# Side-chain replacements in an antibody Fv against a Nonlabens cytochrome c domain protein

The target is a Planctomycete-type cytochrome c domain-containing protein from Nonlabens, possibly represented here by a single domain. The site is largely helical, combining charged and polar side chains with exposed leucines, and is bordered by loops.

Target sequence: MLISCTSTSPDDLVDNTPITTTIKYATDVFPIVESQCLSCHNDNFSSGNNSYSTYAQFRDATENGNVIDRITRNVGDPLLMPQGGQLPQNSIDIILQWQLDGYLEN

Starting Fv, heavy and light variable domains: VH: QVQLVQSGAEVKKPGSSVKVSCKASGGTFSTRVVSWVRQAPGQGLEWMGGILPISGLANYAQKFQGRVTITADESTSTAYMELSSLRSEDTAVYYCARRVKDDDGSGMDVWGQGTTVTVSS VL: QSVLTQPPSVSEAPRQRVTISCSGSSSDVSLELVNWYQQLPGKAPKLLIYYDGRRASGVSDRFSGSKSGTSASLAISGLQSEDEADYYCAAPGDPDNPRVFGGGTQLTVL

A model of the two together, with the target as the first chain:
């Protein structure tokens, strides 16, 4: 069965709530990675040779790789990730803030 | 090749403000944090804050909260740091810096050349 | 406020090995994600080591990083006169100070 890396969140339409806390990988970022990325980016099956199964892998992909570029592209861009549609804005903002906060794990 | 070029040295009076620019060339500007670090004469490095240009979100060290404002202009690939209510202890070299990826996938930092700000009465 | 403590200075003979320590002065300083920087006189800092002891682009394998508990170390083997510099550790701190630098260590090659 083919695995799709698409958003399934019922809240896709709007969450513009400002982030007011320090973002941590384990509590804030990993749920996004698990629900939106790991079906195609894991150690057993890695689209484009990019596994995100661990904190270190996703941190490296975000800091030194293309995660931020891919998730922030416009709808319709062939390089947009997830391929099924842009992440909810709240999820994008969490990942952006995590980078700003210094990629904290816990 | 990624480069960060900062504005020139400034001499300021106590109580005034300074705004330092940091222009990026090469590489992607909007998706990488630009950090600001200062170094007073004979002293160590002190992190001031940073900005992620695509979001406009900035964070600051608590010591500077309320006096520092960090902004970015994506259209000119330029970050700015403004420090207000200057004091003599704000005399320092101010650096901008950001992390980039080189051709072999290793991380590296690019630092601006530094901007000397002298605060004297 | 989180603090990273480094010795103010270290010295060692050419071709020998030196270790520079970096320790948290409080339990809320994370020694995960430790970076090490070299600063030559009059120059901007240069990244040597980042996350998990990875060497930055173009950095000699004479430089290595390690950590144990609340302490991190930079080791420089085969010391050369061009290694004379100030060395800084940096790590994530707390929400009020997300980034913290150590006080710096001046290395002299005798």
């Amino acid at each position: 069965m083919l695995i799709s890396c698409t958003s399934t969140s019922p809240d896709d339409l709007v969450d513009n709530t400002p982030i007011t806390t320090t973002i941590k990988y384990a509590t804030d970022v990993f749920p996004i990675v698990e629900s939106q990325c790991l079906s195609c980016h894991n150690d057993n099956f890695s689209s484009g040779n990019n596994s995100y199964s661990t904190y270190a892998q996703f941190r490296d992909a975000t800091e030194n790789g293309n995660v931020i570029d891919r998730i922030t592209r416009n709808v319709g861009d062939p390089l947009l990730m997830p391929q099924g549609g842009q992440l909810p804005q709240n999820s994008i903002d969490i990942i952006l803030q995590w980078q700003l906060d210094g990629y904290l794990e816990n | 090749q990624v480069q960060l070029v900062q504005s020139g040295a400034e001499v300021k009076k106590p109580g005034s403000s300074v705004k330092v620019s940091c222009k990026a060339s090469g590489g992607t500007f909007s998706t990488r944090v630009v950090s600001w670090v200062r170094q007073a004469p004979g002293q160590g490095l002190e992190w001031m804050g940073g900005i992620l240009p695509i979001s406009g979100l900035a964070n600051y060290a608590q010591k500077f909260q309320g006096r520092v404002t960090i902004t970015a202009d994506e259209s000119t690939s330029t970050a700015y740091m403004e420090l207000s209510s200057l004091r003599s202890e704000d005399t320092a070299v101010y650096y901008c810096a950001r992390r980039v990826k080189d051709d072999d996938g290793s991380g590296m930092d690019v630092w601006g050349q530094g901007t000397t700000v002298t605060v004297s009465s | 406020q989180s603090v990273l403590t480094q010795p103010p200075s270290v010295s060692e003979a050419p071709r020998q090995r030196v270790t520079i320590s970096c320790s948290g002065s409080s339990s809320d300083v994370s020694l995960e994600l430790v970076n090490w920087y070299q600063q030559l006189p009059g120059k901007a800092p240069k990244l040597l080591i980042y996350y998990d002891g990875r060497r930055a682009s173009g950095v000699s394998d004479r430089f290595s990083g390690s950590k144990s508990g609340t302490s991190a170390s930079l080791a420089i083997s085969g010391l050369q006169s061009e290694d004379e510099a100030d060395y800084y550790c940096a790590a994530p701190g707390d929400p009020d100070n997300p980034r913290v630098f150590g006080g710096g260590t001046q290395l002299t090659v005798l």

Numbering is sequential along each chain. All structures are predictions, and every binding outcome is computed from them, not measured. Each step is compared with the baseline, the best design up to that point.

## 1. Heavy Ser55Met

The predicted effect of heavy Ser55Met is stronger binding. In CDR-H2, serine only grazes target Leu96, whereas methionine lies against both Leu96 and Asp93. Neighbouring contacts rearrange, and the backbone of heavy Thr31 gains a hydrogen bond to target Gln99. The longer, nonpolar side chain plausibly covers the exposed leucine better. Met55 enters the baseline.

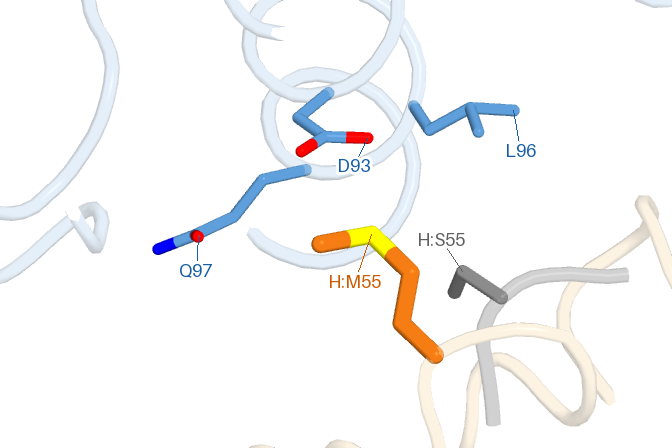
Heavy Ser55Met beside target Asp93, Leu96 and Gln97, with the old side chain gray, the new one orange and target residues blue. Only one of the repeated predictions is pictured each time, with dashes for its possible hydrogen bonds; some don't hold up in repeat predictions, and the text doesn't count them.

## 2. Heavy Arg32Lys

For heavy Arg32Lys, the predicted consequence is that binding worsens. Arginine in CDR-H1 hydrogen-bonds to the backbone of target Thr62, Glu63 and Gly65, and lysine reaches the same residues. However, heavy Leu52 loses target Leu100 and heavy Met55 loses Asp93, while other contacts form. Arginine's broad guanidinium group may seat the loop better, although the contacts do not settle this. Arg32 stays.

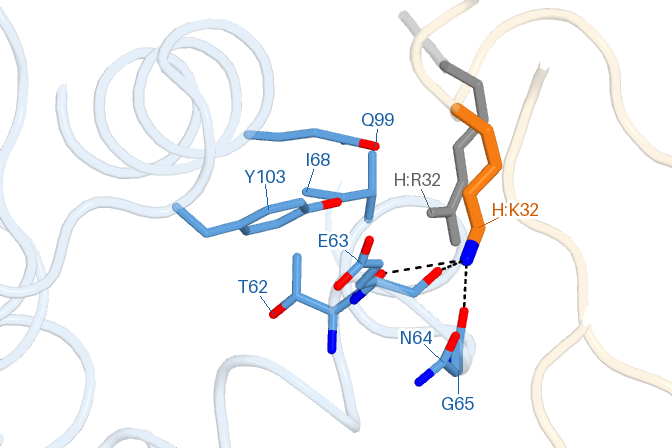
Heavy Arg32Lys near target Thr62, Glu63 and Gly65.

## 3. Heavy Arg32Thr + Val33Ser

The sequence containing heavy Arg32Thr + Val33Ser is predicted to bind far more loosely. Arginine's bonds to the target backbone disappear, as do valine's contacts with target Gln99 and Leu100 and its backbone hydrogen bond to Gln99. Both small polar side chains merely brush Gln99, and the Fv settles differently. Reach and nonpolar surface are lost together, so the blame cannot be divided. Neither replacement is kept.

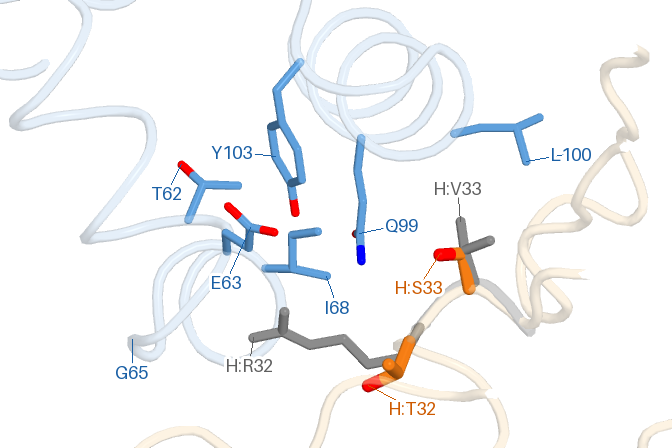
Heavy Arg32Thr + Val33Ser among target residues including Glu63, Gln99 and Leu100.

## 4. Heavy Thr31Trp + Leu57Arg

Heavy Thr31Trp + Leu57Arg is expected to strengthen binding. Tryptophan preserves threonine's contact with target Thr72 and the backbone bond to Gln99, while extending its ring to Leu96. In CDR-H2, leucine hardly meets target Gln97 and Leu100, but arginine hydrogen-bonds to Gln97 and the backbone of Ile19. Either addition could outweigh the lost contacts of heavy Met55 with target Asp93 and heavy Lys101 with Asn66. Both replacements are carried forward.

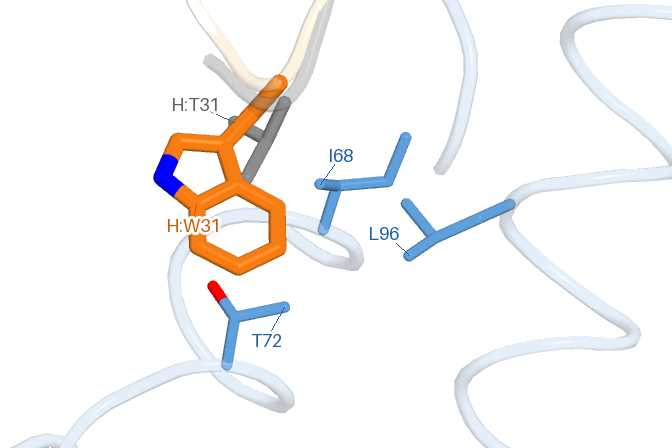
Heavy Thr31Trp with target Ile68, Thr72 and Leu96.

## 5. Heavy Ser106His

With heavy Ser106His, predicted binding holds about level. This CDR-H3 serine is only marginally in touch with target Asn64, and histidine finds no lasting partner. Heavy Lys101 regains its hydrogen bond to target Asn66 without evident benefit. The position appears peripheral, and the baseline is unchanged.

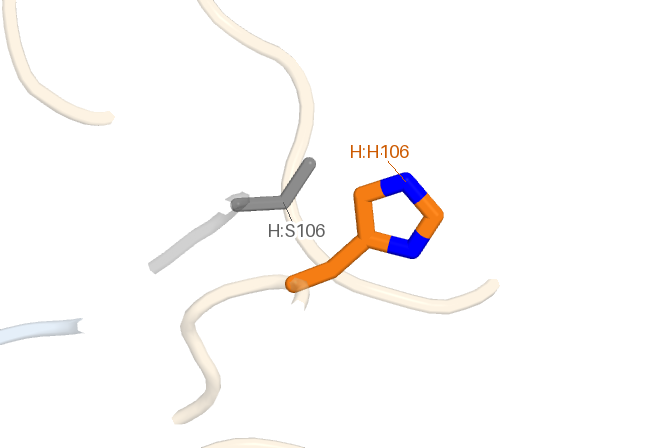
Heavy Ser106His, with no target residue near enough to draw.

## 6. Heavy Asn59Tyr

The Fv containing heavy Asn59Tyr is expected to bind much more loosely. Asparagine in CDR-H2 rests against target Leu100 and hydrogen-bonds to its backbone. The tyrosine variant cannot be placed reliably on the target, so its contacts are unknown. A bulky ring may not fit where a compact amide approaches the main chain. Asn59 remains.

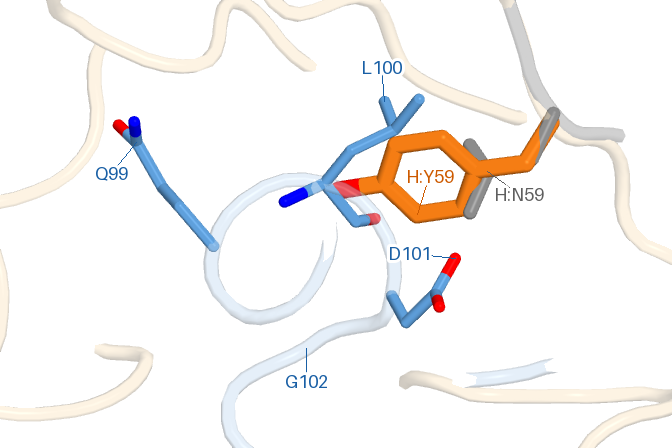
Heavy Asn59Tyr, laid onto the baseline pose, near target Gln99, Leu100, Asp101 and Gly102.

## 7. Heavy Arg99Leu

The predicted effect of heavy Arg99Leu is much weaker binding. This CDR-H3 arginine forms a salt bridge with target Glu63 and a hydrogen bond to Asn64. Leucine still touches Glu63 but can make neither polar interaction. Light Arg99, a separate residue, takes up a salt bridge to Glu63, yet also approaches the positive target Arg59 and apparently cannot compensate. Heavy Arg99 is retained.

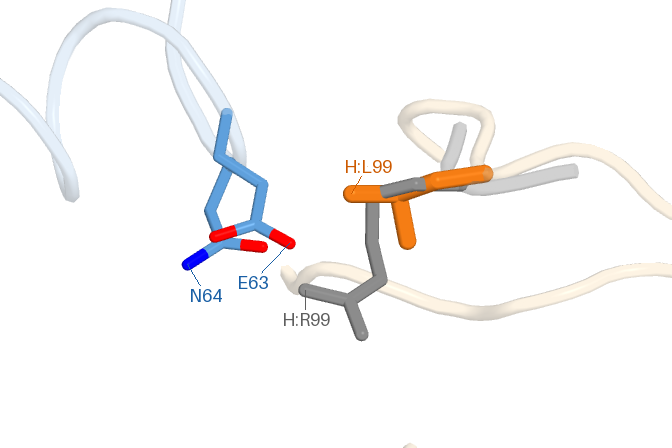
Heavy Arg99Leu facing target Glu63 and Asn64.

## 8. Light Arg54Asn

For light Arg54Asn, the modelled result is that binding worsens. The CDR-L2 arginine pairs with target Asp60, whereas the shorter, neutral asparagine maintains no target contact. Loss of that salt bridge is the simplest explanation, despite a new contact between heavy Trp31 and target Ile68. The baseline keeps light Arg54.

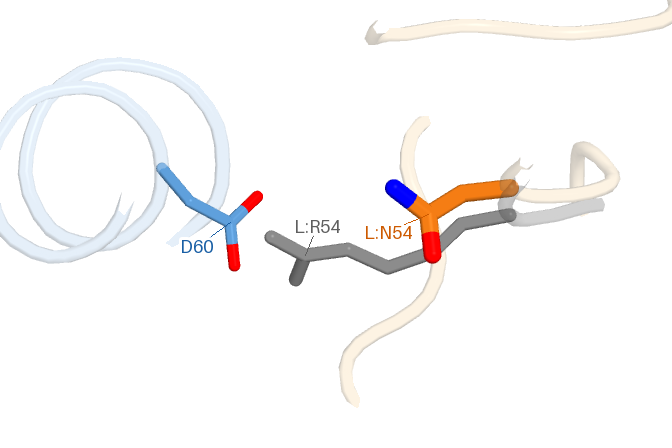
Light Arg54Asn opposite target Asp60.

## 9. Light Pro95Ser

The sequence containing light Pro95Ser is predicted to bind more tightly. Proline in CDR-L3 lies against target Leu104, while serine only skims Leu104 and Thr22. The gains arise further along the loop: light Pro98 meets target Gly102, and light Arg99 forms a salt bridge with Glu63, albeit close to Arg59. Removing proline's backbone constraint may let the loop settle more favorably. Ser95 joins the baseline.

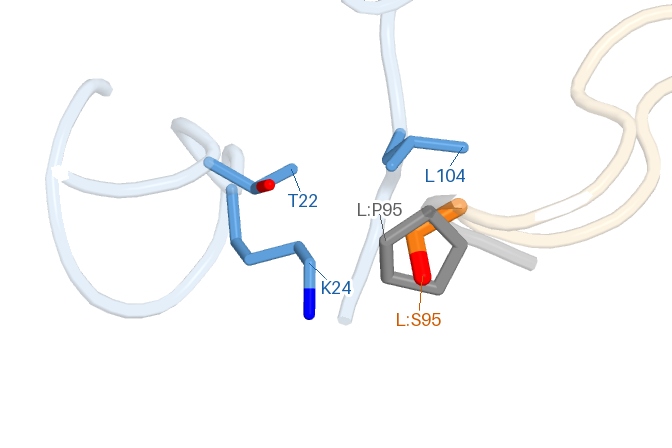
Light Pro95Ser near target Thr22, Lys24 and Leu104.

## 10. Heavy Arg57Ile

Heavy Arg57Ile is expected to weaken binding greatly. Isoleucine exchanges arginine's hydrogen bonds to target Gln97 and the Ile19 backbone for a nonpolar contact with Leu100. Heavy Lys101 also parts from target Asn66. The lost bonds may contribute, but so may a poor fit of the branched side chain, and this step cannot separate the two. Arg57 stays.

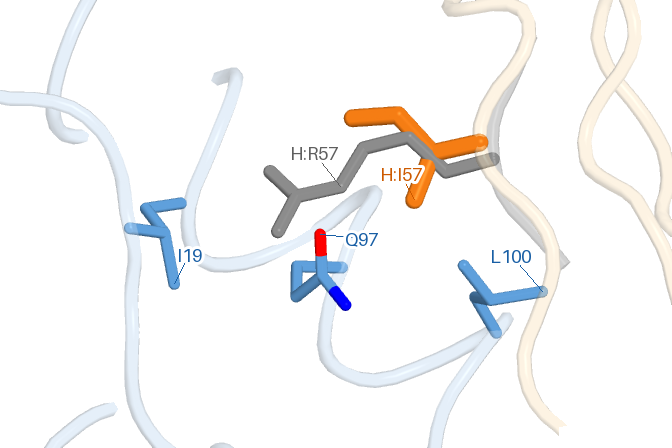
Heavy Arg57Ile with target Ile19, Gln97 and Leu100.

## 11. Heavy Ile54Leu

With heavy Ile54Leu, predicted binding worsens. Isoleucine in CDR-H2 sits at the margin of target Leu96, and leucine makes fuller contact with it. The contacts therefore do not explain the decline, and they show that closer packing need not improve a design. Ile54 is kept.

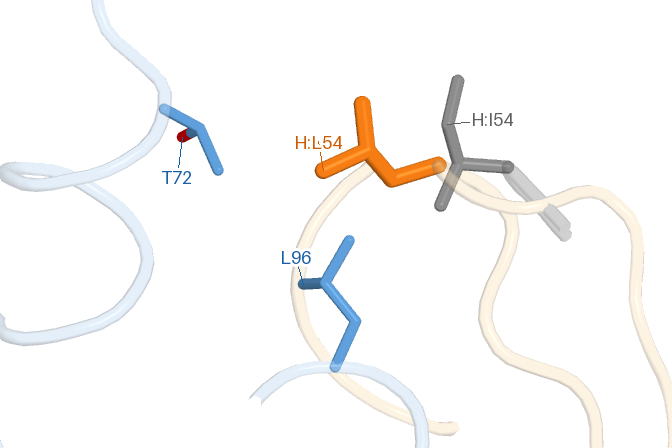
Heavy Ile54Leu beside target Thr72 and Leu96.

## 12. Light Pro98Asp

The Fv containing light Pro98Asp is expected to bind far more loosely. Proline rests on target Gly102, but aspartate has no stable partner, and the Fv moves on the target. Despite some new contacts, heavy Trp31 loses target Leu96, heavy Arg32 its bond to Thr62, and heavy Lys101 its contact with Gly65. The proline may hold CDR-L3 in a shape that supports the wider interface, and it remains in the baseline.

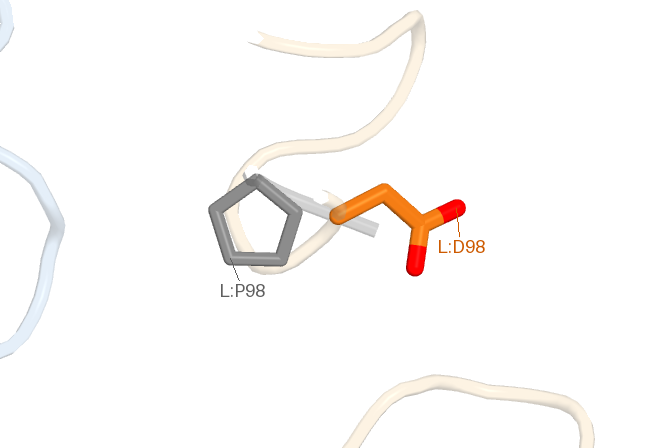
Light Pro98Asp, with the old binder laid onto the new pose and no target residue close enough to draw.

## 13. Heavy Arg32Ser + Arg57Val

The computed effect of heavy Arg32Ser + Arg57Val is weaker binding. Serine gives up the bonds to the backbone of target Thr62, Glu63 and Gly65 and scarcely reaches Gln99. Valine contacts Leu100 in place of Ile19 and Gln97. Neither replacement is isolated, and the contacts do not explain why the decline is milder than with Arg57Ile alone. Both arginines stay.

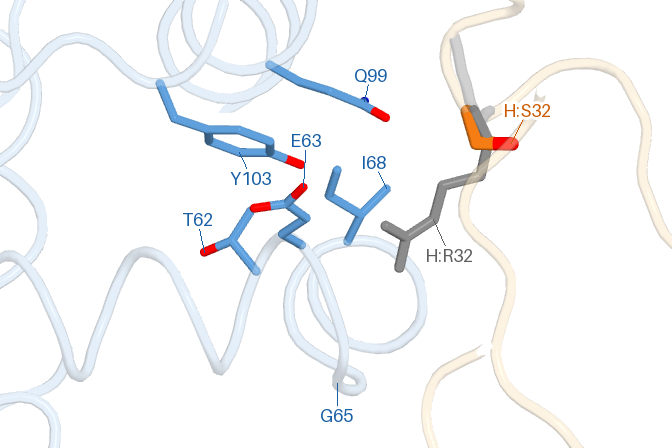
Heavy Arg32Ser near target Thr62, Glu63, Gly65 and Gln99.

## 14. Heavy Arg57Gly + light Tyr50Asn

For heavy Arg57Gly + light Tyr50Asn, the prediction is that binding roughly holds. Glycine forfeits the bonds to target Ile19 and Gln97 and only grazes Leu100. In the light framework, asparagine hydrogen-bonds to target Asn64, which tyrosine simply lies against. Heavy Lys101 loses target Gly65, and light Arg99 its bridge to Glu63. The new bond may offset these losses, or glycine may be well tolerated. Either way, heavy Arg57 is not indispensable in every setting. The baseline stands.

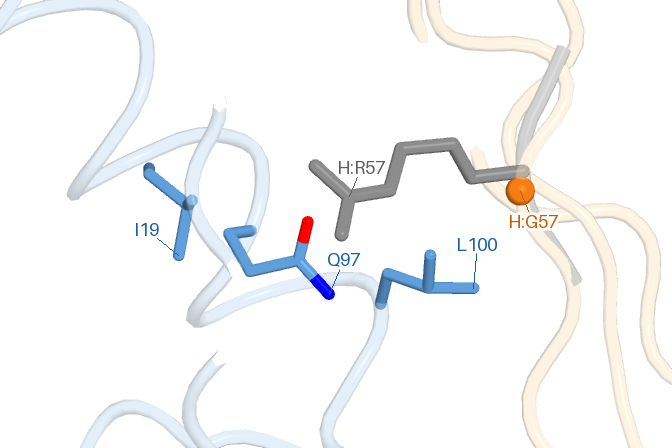
Heavy Arg57Gly with target Ile19, Gln97 and Leu100.

## 15. Heavy Arg57Leu + light Pro98Met

The sequence containing heavy Arg57Leu + light Pro98Met is predicted to bind much more loosely. It removes the arginine bonded to target Ile19 and Gln97 and the proline touching Gly102, and no dependable arrangement of the complex emerges. Leucine occupied heavy position 57 in the earliest designs, which casts suspicion on the proline replacement, although the background has since changed. Neither is adopted.

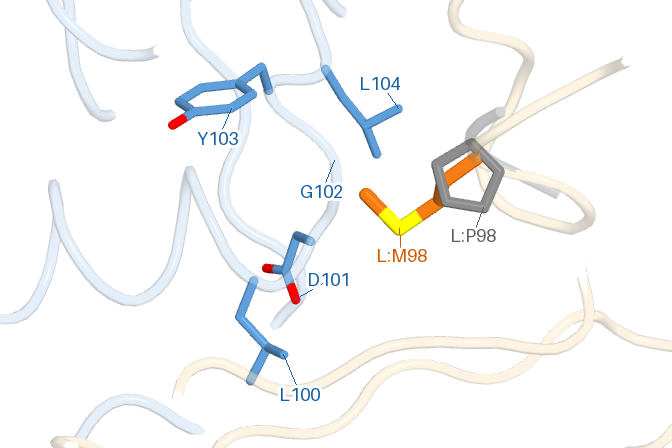
Light Pro98Met, laid onto the baseline pose, near target Leu100, Asp101, Gly102, Tyr103 and Leu104.

## The final design and what the target asks of a binder

The best design is that of step 9, carrying heavy Thr31Trp + Ser55Met + Leu57Arg and light Pro95Ser. It is predicted to bind far better than the starting Fv, with a confidently modelled interface.

Final sequence: VH: QVQLVQSGAEVKKPGSSVKVSCKASGGTFSWRVVSWVRQAPGQGLEWMGGILPIMGRANYAQKFQGRVTITADESTSTAYMELSSLRSEDTAVYYCARRVKDDDGSGMDVWGQGTTVTVSS VL: QSVLTQPPSVSEAPRQRVTISCSGSSSDVSLELVNWYQQLPGKAPKLLIYYDGRRASGVSDRFSGSKSGTSASLAISGLQSEDEADYYCAAPGDSDNPRVFGGGTQLTVL

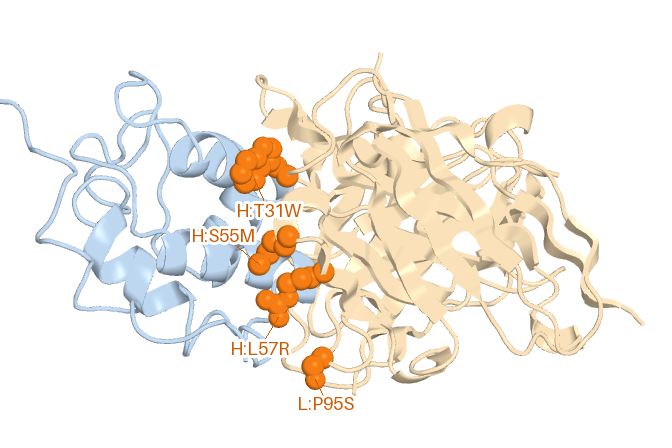
The final complex, with the target pale blue, the binder pale orange and side chains that differ from the start as orange spheres.

On the polar part of the site, the predictions favor arginines: heavy Arg99 for target Glu63 and Asn64, light Arg54 for Asp60, and heavy Arg32 for the backbone of Thr62, Glu63 and Gly65. Around target Leu96 and Leu100, they favor nonpolar cover from heavy Met55, alongside Trp31, Val33 and Leu52, whose individual contributions are not isolated. Heavy position 59 suits a compact hydrogen-bonding amide. Heavy position 57 does well with arginine and poorly with isoleucine, while glycine is tolerated together with light Asn50. In CDR-L3, serine is preferred at position 95 and proline at 98.

The changes to avoid, on these predictions, are neutralizing the partners of target Asp60 and Glu63, shortening heavy Arg32 even to lysine, exchanging heavy Ile54 for leucine, placing tyrosine at heavy position 59, and replacing light Pro98.